# Designing a minibinder for apoptogenic protein 1

The target is mitochondrial apoptogenic protein 1 from Delphacidae.

Target sequence: MSKCMERRILRHLVNIRYVSSSSTSNKSEIANPTSDLIGQPHPISNLRAVKFYIPKNENDVERQYRIKREEVQKWNDKFWIAHNTHFISERKKFLASHKKDFDDEPMSPDKLSIFYKRFLDEHWRIHLHYNYEWYKKNASLVVLALRVKLHRLKMSFFQKKS

Starting binder: DDEELEEEAEKAMKLVEELEEESDDGPPVDQMKNQMKYYMQFLKAGGSPKSKREALRRFMRYVRIFLLFN

This is the structural model for those sequences.
């Protein structure tokens, strides 16, 4: 049980399964947008980029919604690039410090655990704030999406009258 | 303890996998996978079950909120 779950978790971390299944979103879909297109994961952030569809007659409400989606995507990508880069750098520093202090001793899982625990303990407020901002921004997107739907319904009604 | 910890980790993994299969929205699932990566790296390393349990409880809070929002 424990080893089976560990292998399943490891496959998620290696990202082999997800890269394989999501990579079928190809360049031709990006080139001919009639809907939002999902690209390849960024090599550092691991986030897939979305190219947002621009309707033929995009109105102000639709434009505000699309711009907000673009802003949230940029914010999200910027956070994970910075955070993942920071993690890689701190891990390299820890490994180098271990080699300098204990040259003849290989890195053990127990010693590596000290780094992972410290990293989580030092960054738990950053993770909490990220989650708060994520859901706050997504709530704003829901409001804007509703405004788009109401505007489209209103315009459909006026079109039927005329 | 260790058995309870493994059960909670398995639940989190399963729930994230189910959401990915049902959602075509890449970034919401992708960011949750990033968060999972940090916790799973610690959970797989050595160290005390007590500190691992605290980390898993924190991660499971984020997973539960994520599933509720969707």

Every structure and outcome here reflects a computer prediction of the interface, not a laboratory measurement.

## 1. If E17D, G26A, A45L and R58A were made in the binder, would binding suffer?

Yes, predicted binding falls sharply, and the starting design remains the current lead. In helix 3, A58 loses the arginine's packing against target W124. The loop residues reach further, A26 to target I38 and R48 and L45 to target L112, while D17 stays unengaged. But the pose shifts and binder G46 loses its hydrogen bonds to target P109 and S113, perhaps because leucine crowds the turn.

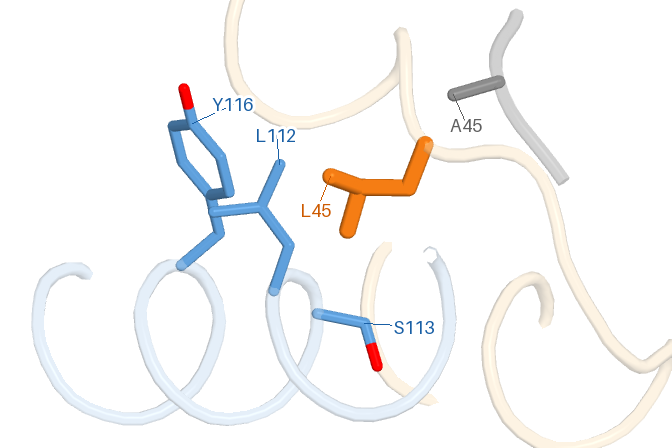
A45L beside target L112, S113 and Y116, with the old side chain gray, the new one orange and target residues blue. Here and below, any dashes link polar atoms that lie close in one sampled model; the description keeps to bonds found in a majority of the models.

## 2. Frankly, are D30G, A45N and F69D bad news for binding?

Yes, very bad news in the prediction. G30 in helix 2 gives up the salt bridge to target R48, and D69 in helix 3 loses the ring that lay against target Y135 and N138. N45 reaches target L112, but the binder shifts. Removing both a charge pair and an aromatic contact plausibly explains the drop.

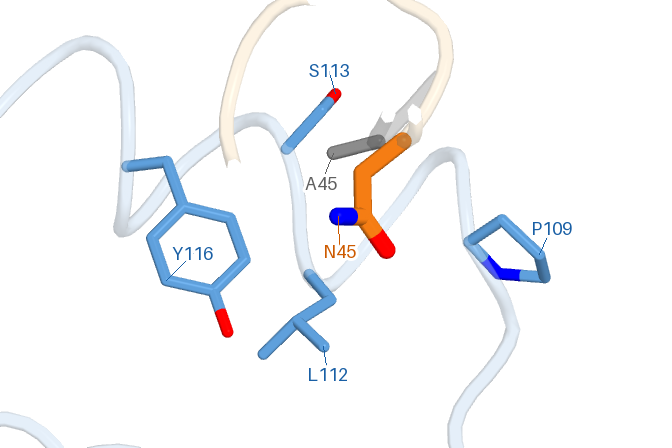
A45N near target P109, L112, S113 and Y116.

## 3. Is this binder improved by D30E, K33L and F42A?

It appears not; modelled binding is far worse, with no reliable placement. All lie in helix 2, where K33 has no steady partner. Alanine removes the ring that covers target Y116, K117 and L120, and glutamate, though still negative, may be too long for the fit with target R48.

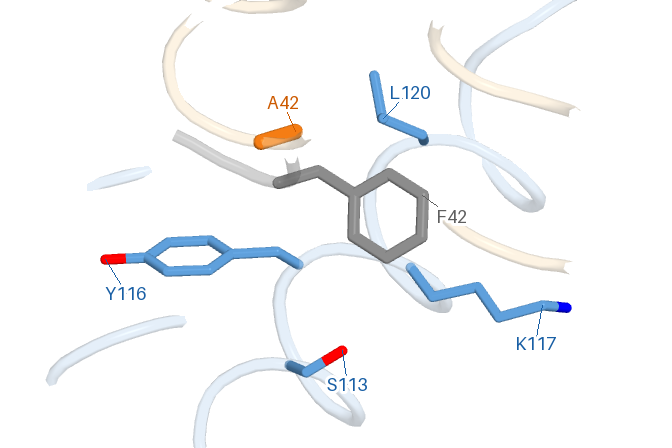
F42A overlaid on the earlier pose, by target Y116, K117 and L120.

## 4. Would one expect the G26M, Y38T and A45S design to bind less well than the current lead?

Yes, much weaker binding is expected. Binder Y38, in helix 2, nestles among target W80, H83, F87 and F119 and hydrogen bonds to N84. The short threonine reaches only target L120 in a shifted pose, making it the likeliest cause. M26 merely grazes target R48, and S45 keeps target S113 but loses Y116.

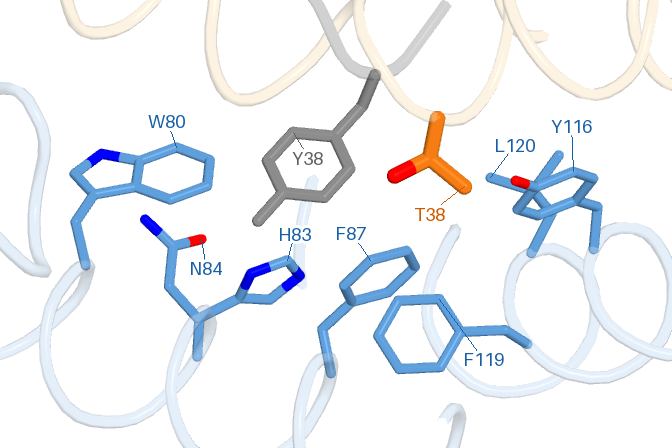
Y38T among target W80, H83, N84, F87, F119 and L120.

## 5. Is binding preserved, improved or reduced following E22A, P28E, A55L and F66Y?

Improved, in the prediction, and this design becomes the current lead. In helix 3, L55 rests against target K117 and L120, where alanine hardly reached, and Y66 lies against target W134 in place of a backbone bond to Y135. A22 and E28 have no steady partners. The pose shifts, bringing helix 1 against target L13 and I16. Extra nonpolar contact may help, though no single replacement can take the credit.

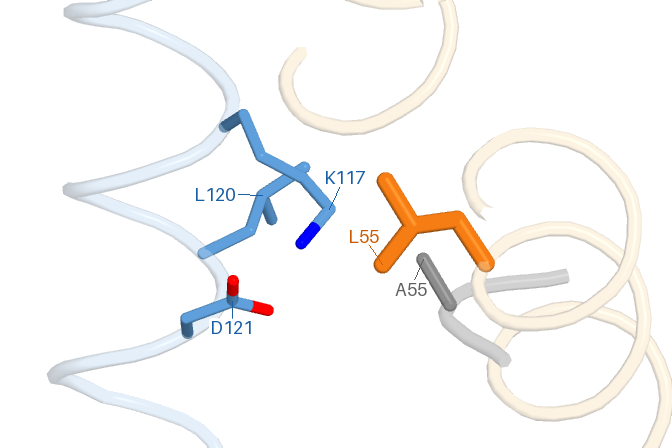
A55L beside target K117, L120 and D121.

## 6. If E17R, L43I and K52H were made, would binding suffer?

Yes, the model predicts a large loss. R17 in helix 1 drops the hydrogen bond to target H12, and I43 loses a faint contact with target E6 and I9. In helix 3, H52 trades a salt bridge with target E6 for contact with L120 and D121. The binder docks differently, possibly because these ties to the target's N-terminal stretch are gone.

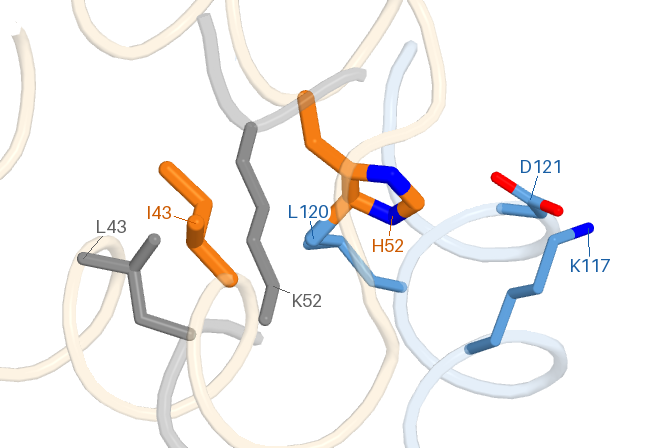
K52H and L43I, with target K117, L120 and D121.

## 7. Are P27V, K33M, L43E and E54I bad news for binding?

Yes, computed binding drops steeply. V27 keeps proline's contacts with target I38, R48 and V50, and M33 moves from target I16 to L13. I54 removes a negative charge near target D121, but E43 puts one beside target E6. That repulsion, along with binder D25 losing its bonds to target R48, may outweigh the relief.

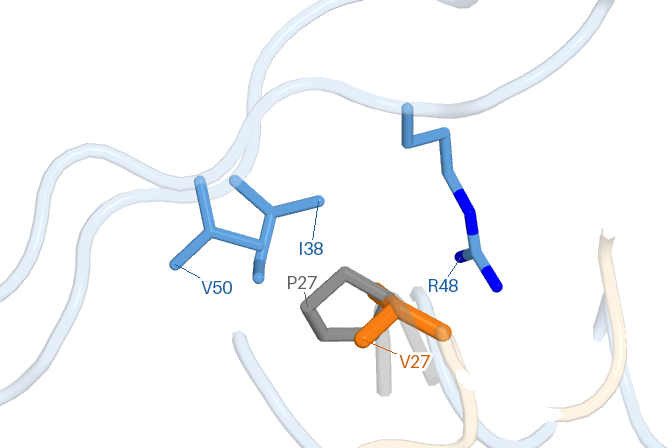
P27V against target I38, R48 and V50.

## 8. Is this binder improved by A9L, G26A, E54N and Y62F?

It appears not; the prediction is much worse and settles on no pose. In the current lead, A9 sits against target M5 and I9, loop residue G26 bonds through its backbone to target R48, and Y62 hydrogen bonds to target L128. Added bulk or the missing hydroxyl could be responsible. Removing the charge at 54, near target D121, does not rescue the design.

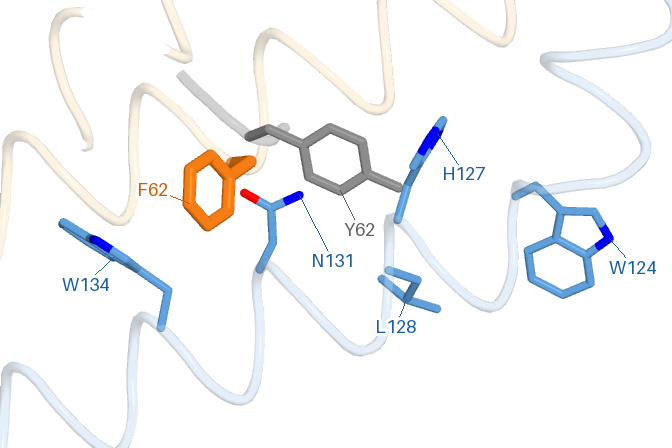
Y62F overlaid on the earlier pose, near target H127, L128 and N131.

## 9. Would one expect the A45S, S51D and F69W design to bind less well than the current lead?

No, better binding is expected, and all these replacements carry forward into the new lead. W69, at the end of helix 3, covers target W134, Y135, N138 and A139, though it loses V142. D51 still meets target K117, now with a complementary charge, and S45 retains target S113 and Y116. Binder S23 takes over from D25 in bonding to target R48. The broader ring and the added charge may both contribute.

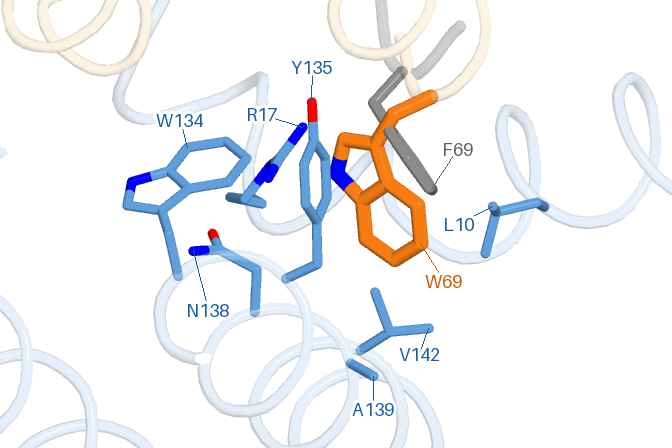
F69W beside target W134, Y135, N138, A139 and V142.

## 10. Is binding preserved, improved or reduced following S23G, P27Y, K37N and D51Y?

Greatly reduced in the model, which finds no dependable pose. G23 lacks the hydroxyl that bonds to target R48, and Y51 removes the negative charge beside target K117. Tyrosine may also be too large at the start of helix 2, where proline fits against target I38 and R48. Binder K37 only brushes target N46, so it offers little explanation.

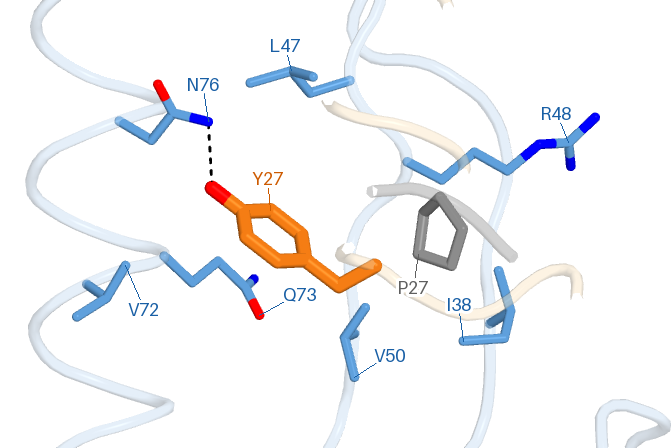
P27Y near target I38, L47, R48 and V50.

## 11. If S23Q, P27A, K37V and Y38F were made, would binding suffer?

Yes, predicted binding declines. F38 keeps the aromatic packing but cannot hydrogen bond to target N84. Q23 loses the side-chain bond to target R48, A27 only skims its neighbours, and V37 has no steady partner. The pose shifts too. The result hints that tyrosine's hydroxyl matters, without isolating it.

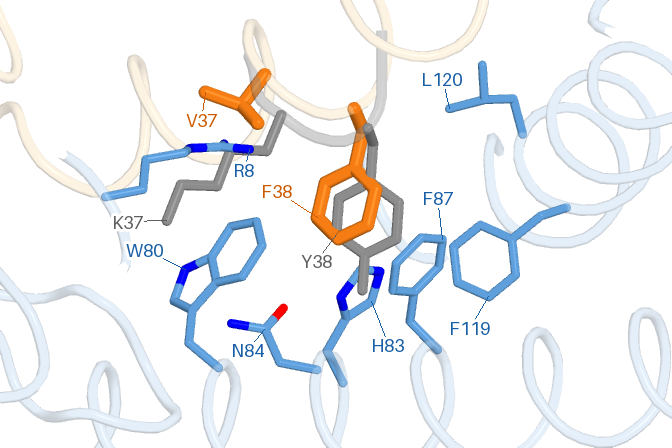
Y38F and K37V, with target W80, H83, N84, F87 and F119.

## 12. Are N34Y, R58I, I65D and L68V bad news for binding?

Yes, the prediction is far poorer, with no trustworthy arrangement. Binder N34 in helix 2 hydrogen bonds to target S45 and N46 beside W80, a spot probably too tight for tyrosine. In helix 3, I58 cannot form the salt bridge to target D121, and D65 puts charge where isoleucine meets target Y135. L68 has no steady contact to lose.

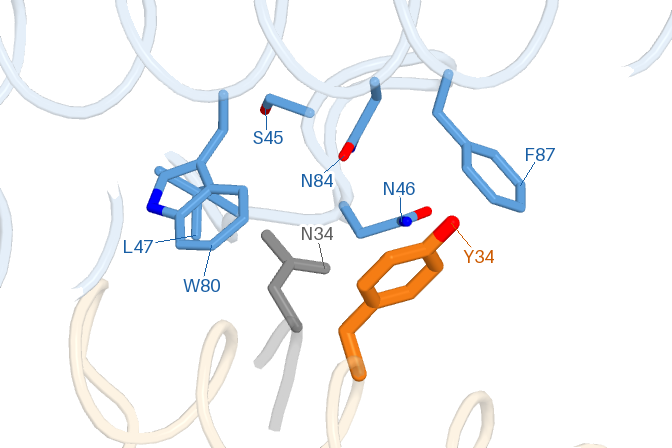
N34Y overlaid on the earlier pose, by target S45, N46 and W80.

## 13. Is this binder improved by M32E, N34Y, F42I and S45K?

It appears not; modelled binding is much worse and the placement uncertain. Tyrosine again replaces the compact amide at 34, while I42 removes the ring lying on target S113, Y116 and K117. K45 brings a long, charged chain into the adjoining loop. M32 only grazes target N131, so the other replacements are likelier causes.

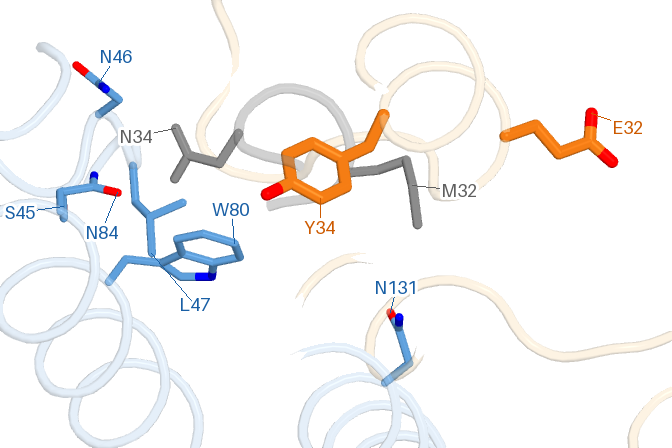
N34Y and M32E overlaid on the earlier pose, with target S45, N46, W80 and N131.

## 14. Would one expect the G26I, Y38I and W69F design to bind less well than the current lead?

Yes, weaker binding is anticipated. I26 keeps the backbone bond to target R48, and F69 keeps tryptophan's partners while regaining target V142. In a shifted pose, however, I38 meets target F87 and L120 but loses W80, H83, F119 and the bond to N84. That poorly filled pocket is the clearest suspect.

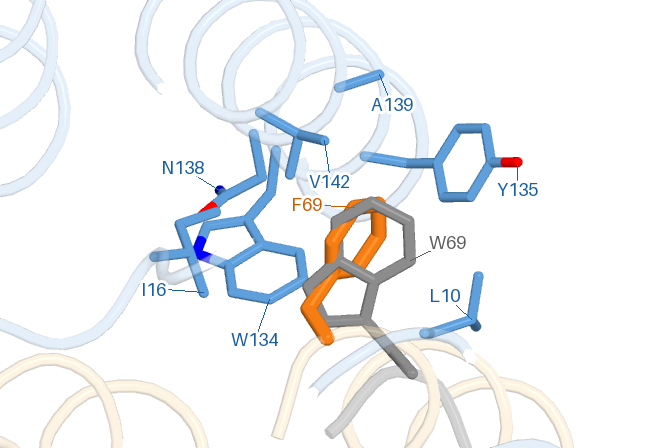
W69F against target W134, Y135, N138, A139 and V142.

## 15. Is binding preserved, improved or reduced following V29F, W69F and N70L?

Reduced, according to the prediction. F69 touches the same target residues as tryptophan, while F29 and the terminal L70 only brush target R17 and L10. Elsewhere, binder K33 approaches the like-charged target R48, and binder S23 loses its side-chain bond to that arginine. These changes or the smaller ring could matter, but the contacts do not settle it.

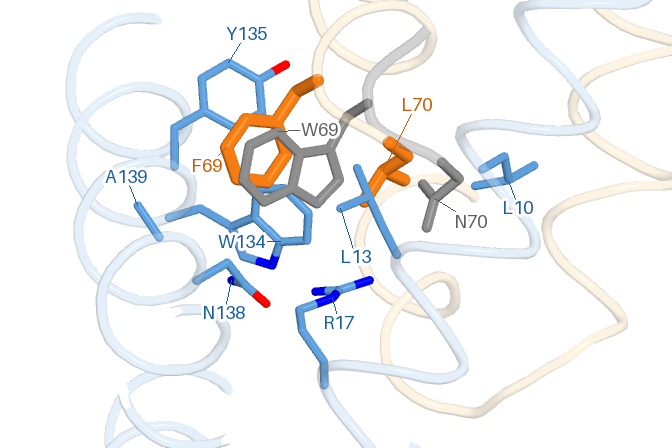
W69F and N70L, with target L10, W134, Y135, N138 and A139.

## 16. If Q31W, N34L and Y66W were made, would binding suffer?

Yes, severely in the model, which cannot place the binder with confidence. Leucine cannot make asparagine's side-chain hydrogen bonds near target S45 and N46. The tryptophans may overfill spaces that already fit: Q31 lies among target W80, Y130 and W134, and Y66 also rests on target W134.

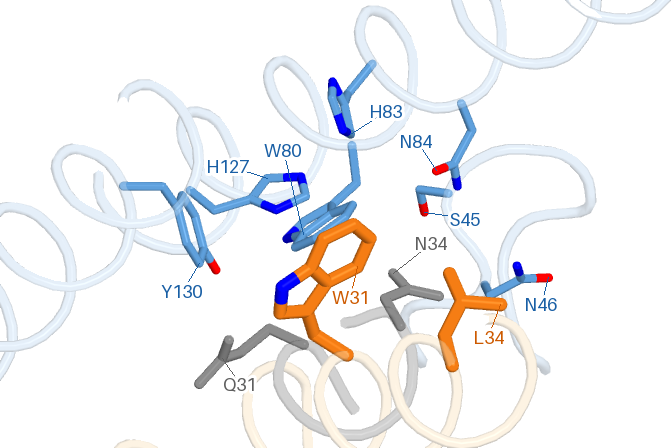
Q31W and N34L overlaid on the earlier pose, near target S45, N46, W80 and Y130.

## 17. Are N34Q, F42Y, Y66F and L68Q bad news for binding?

Yes, predicted binding weakens. The longer Q34 bonds to target N84 instead of S45 and N46, and the pose shifts, suggesting that length matters as well as polarity. Y42 keeps the same partners, F66 stays on target W134 but loses the backbone bond to Y135, and Q68 only skims target Y135.

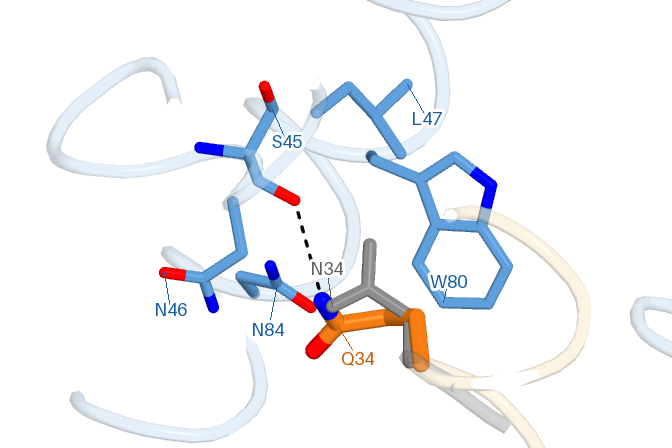
N34Q among target S45, N46, W80 and N84.

## 18. Is this binder improved by K37S, Y38I, Q41L and W69M?

It appears not; computed binding worsens. I38 again loses target W80, H83 and N84, and M69 retains only target Y135. L41 preserves contact with target F87 and Y116, while S37 just grazes target L13. Nonpolar character alone seems a poor substitute for the rings at 38 and 69.

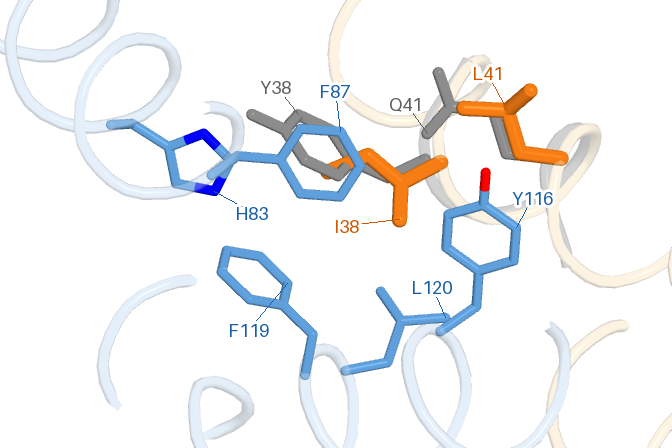
Y38I and Q41L beside target H83, F87, Y116, F119 and L120.

## What does this target want from a binder?

Design 9 is the best overall, with a confidently modelled interface and far better predicted binding than the start. It carries E22A, P28E, A45S, S51D, A55L, F66Y and F69W.

Final binder: DDEELEEEAEKAMKLVEELEEASDDGPEVDQMKNQMKYYMQFLKSGGSPKDKRELLRRFMRYVRIYLLWN

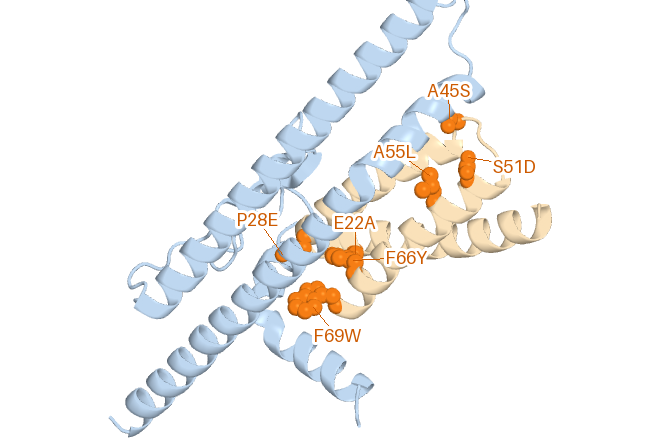
The final complex, with the target pale blue, the binder pale orange and side chains that differ from the start as orange spheres.

Because replacements came in groups, each preference is an inference. In helix 2, the predictions favor Y38 for filling the target's aromatic pocket and bonding to N84, compact polar N34 beside target S45 and N46, and F42 against target Y116 and K117. Binder S23, G26, P27 and D30 hold the region around target R48 through hydrogen bonds, close packing and a salt bridge.

In helix 3, the predictions favor D51 and L55 beside target K117, R58 paired with target D121, and I65, Y66 and W69 on the patch around target W134 and Y135.

They disfavor removing the rings at 38, 42 or 69, adding bulk at 26, 27, 31 or 34, placing long side chains at 45, and introducing negative charge at 43, 65 or 69.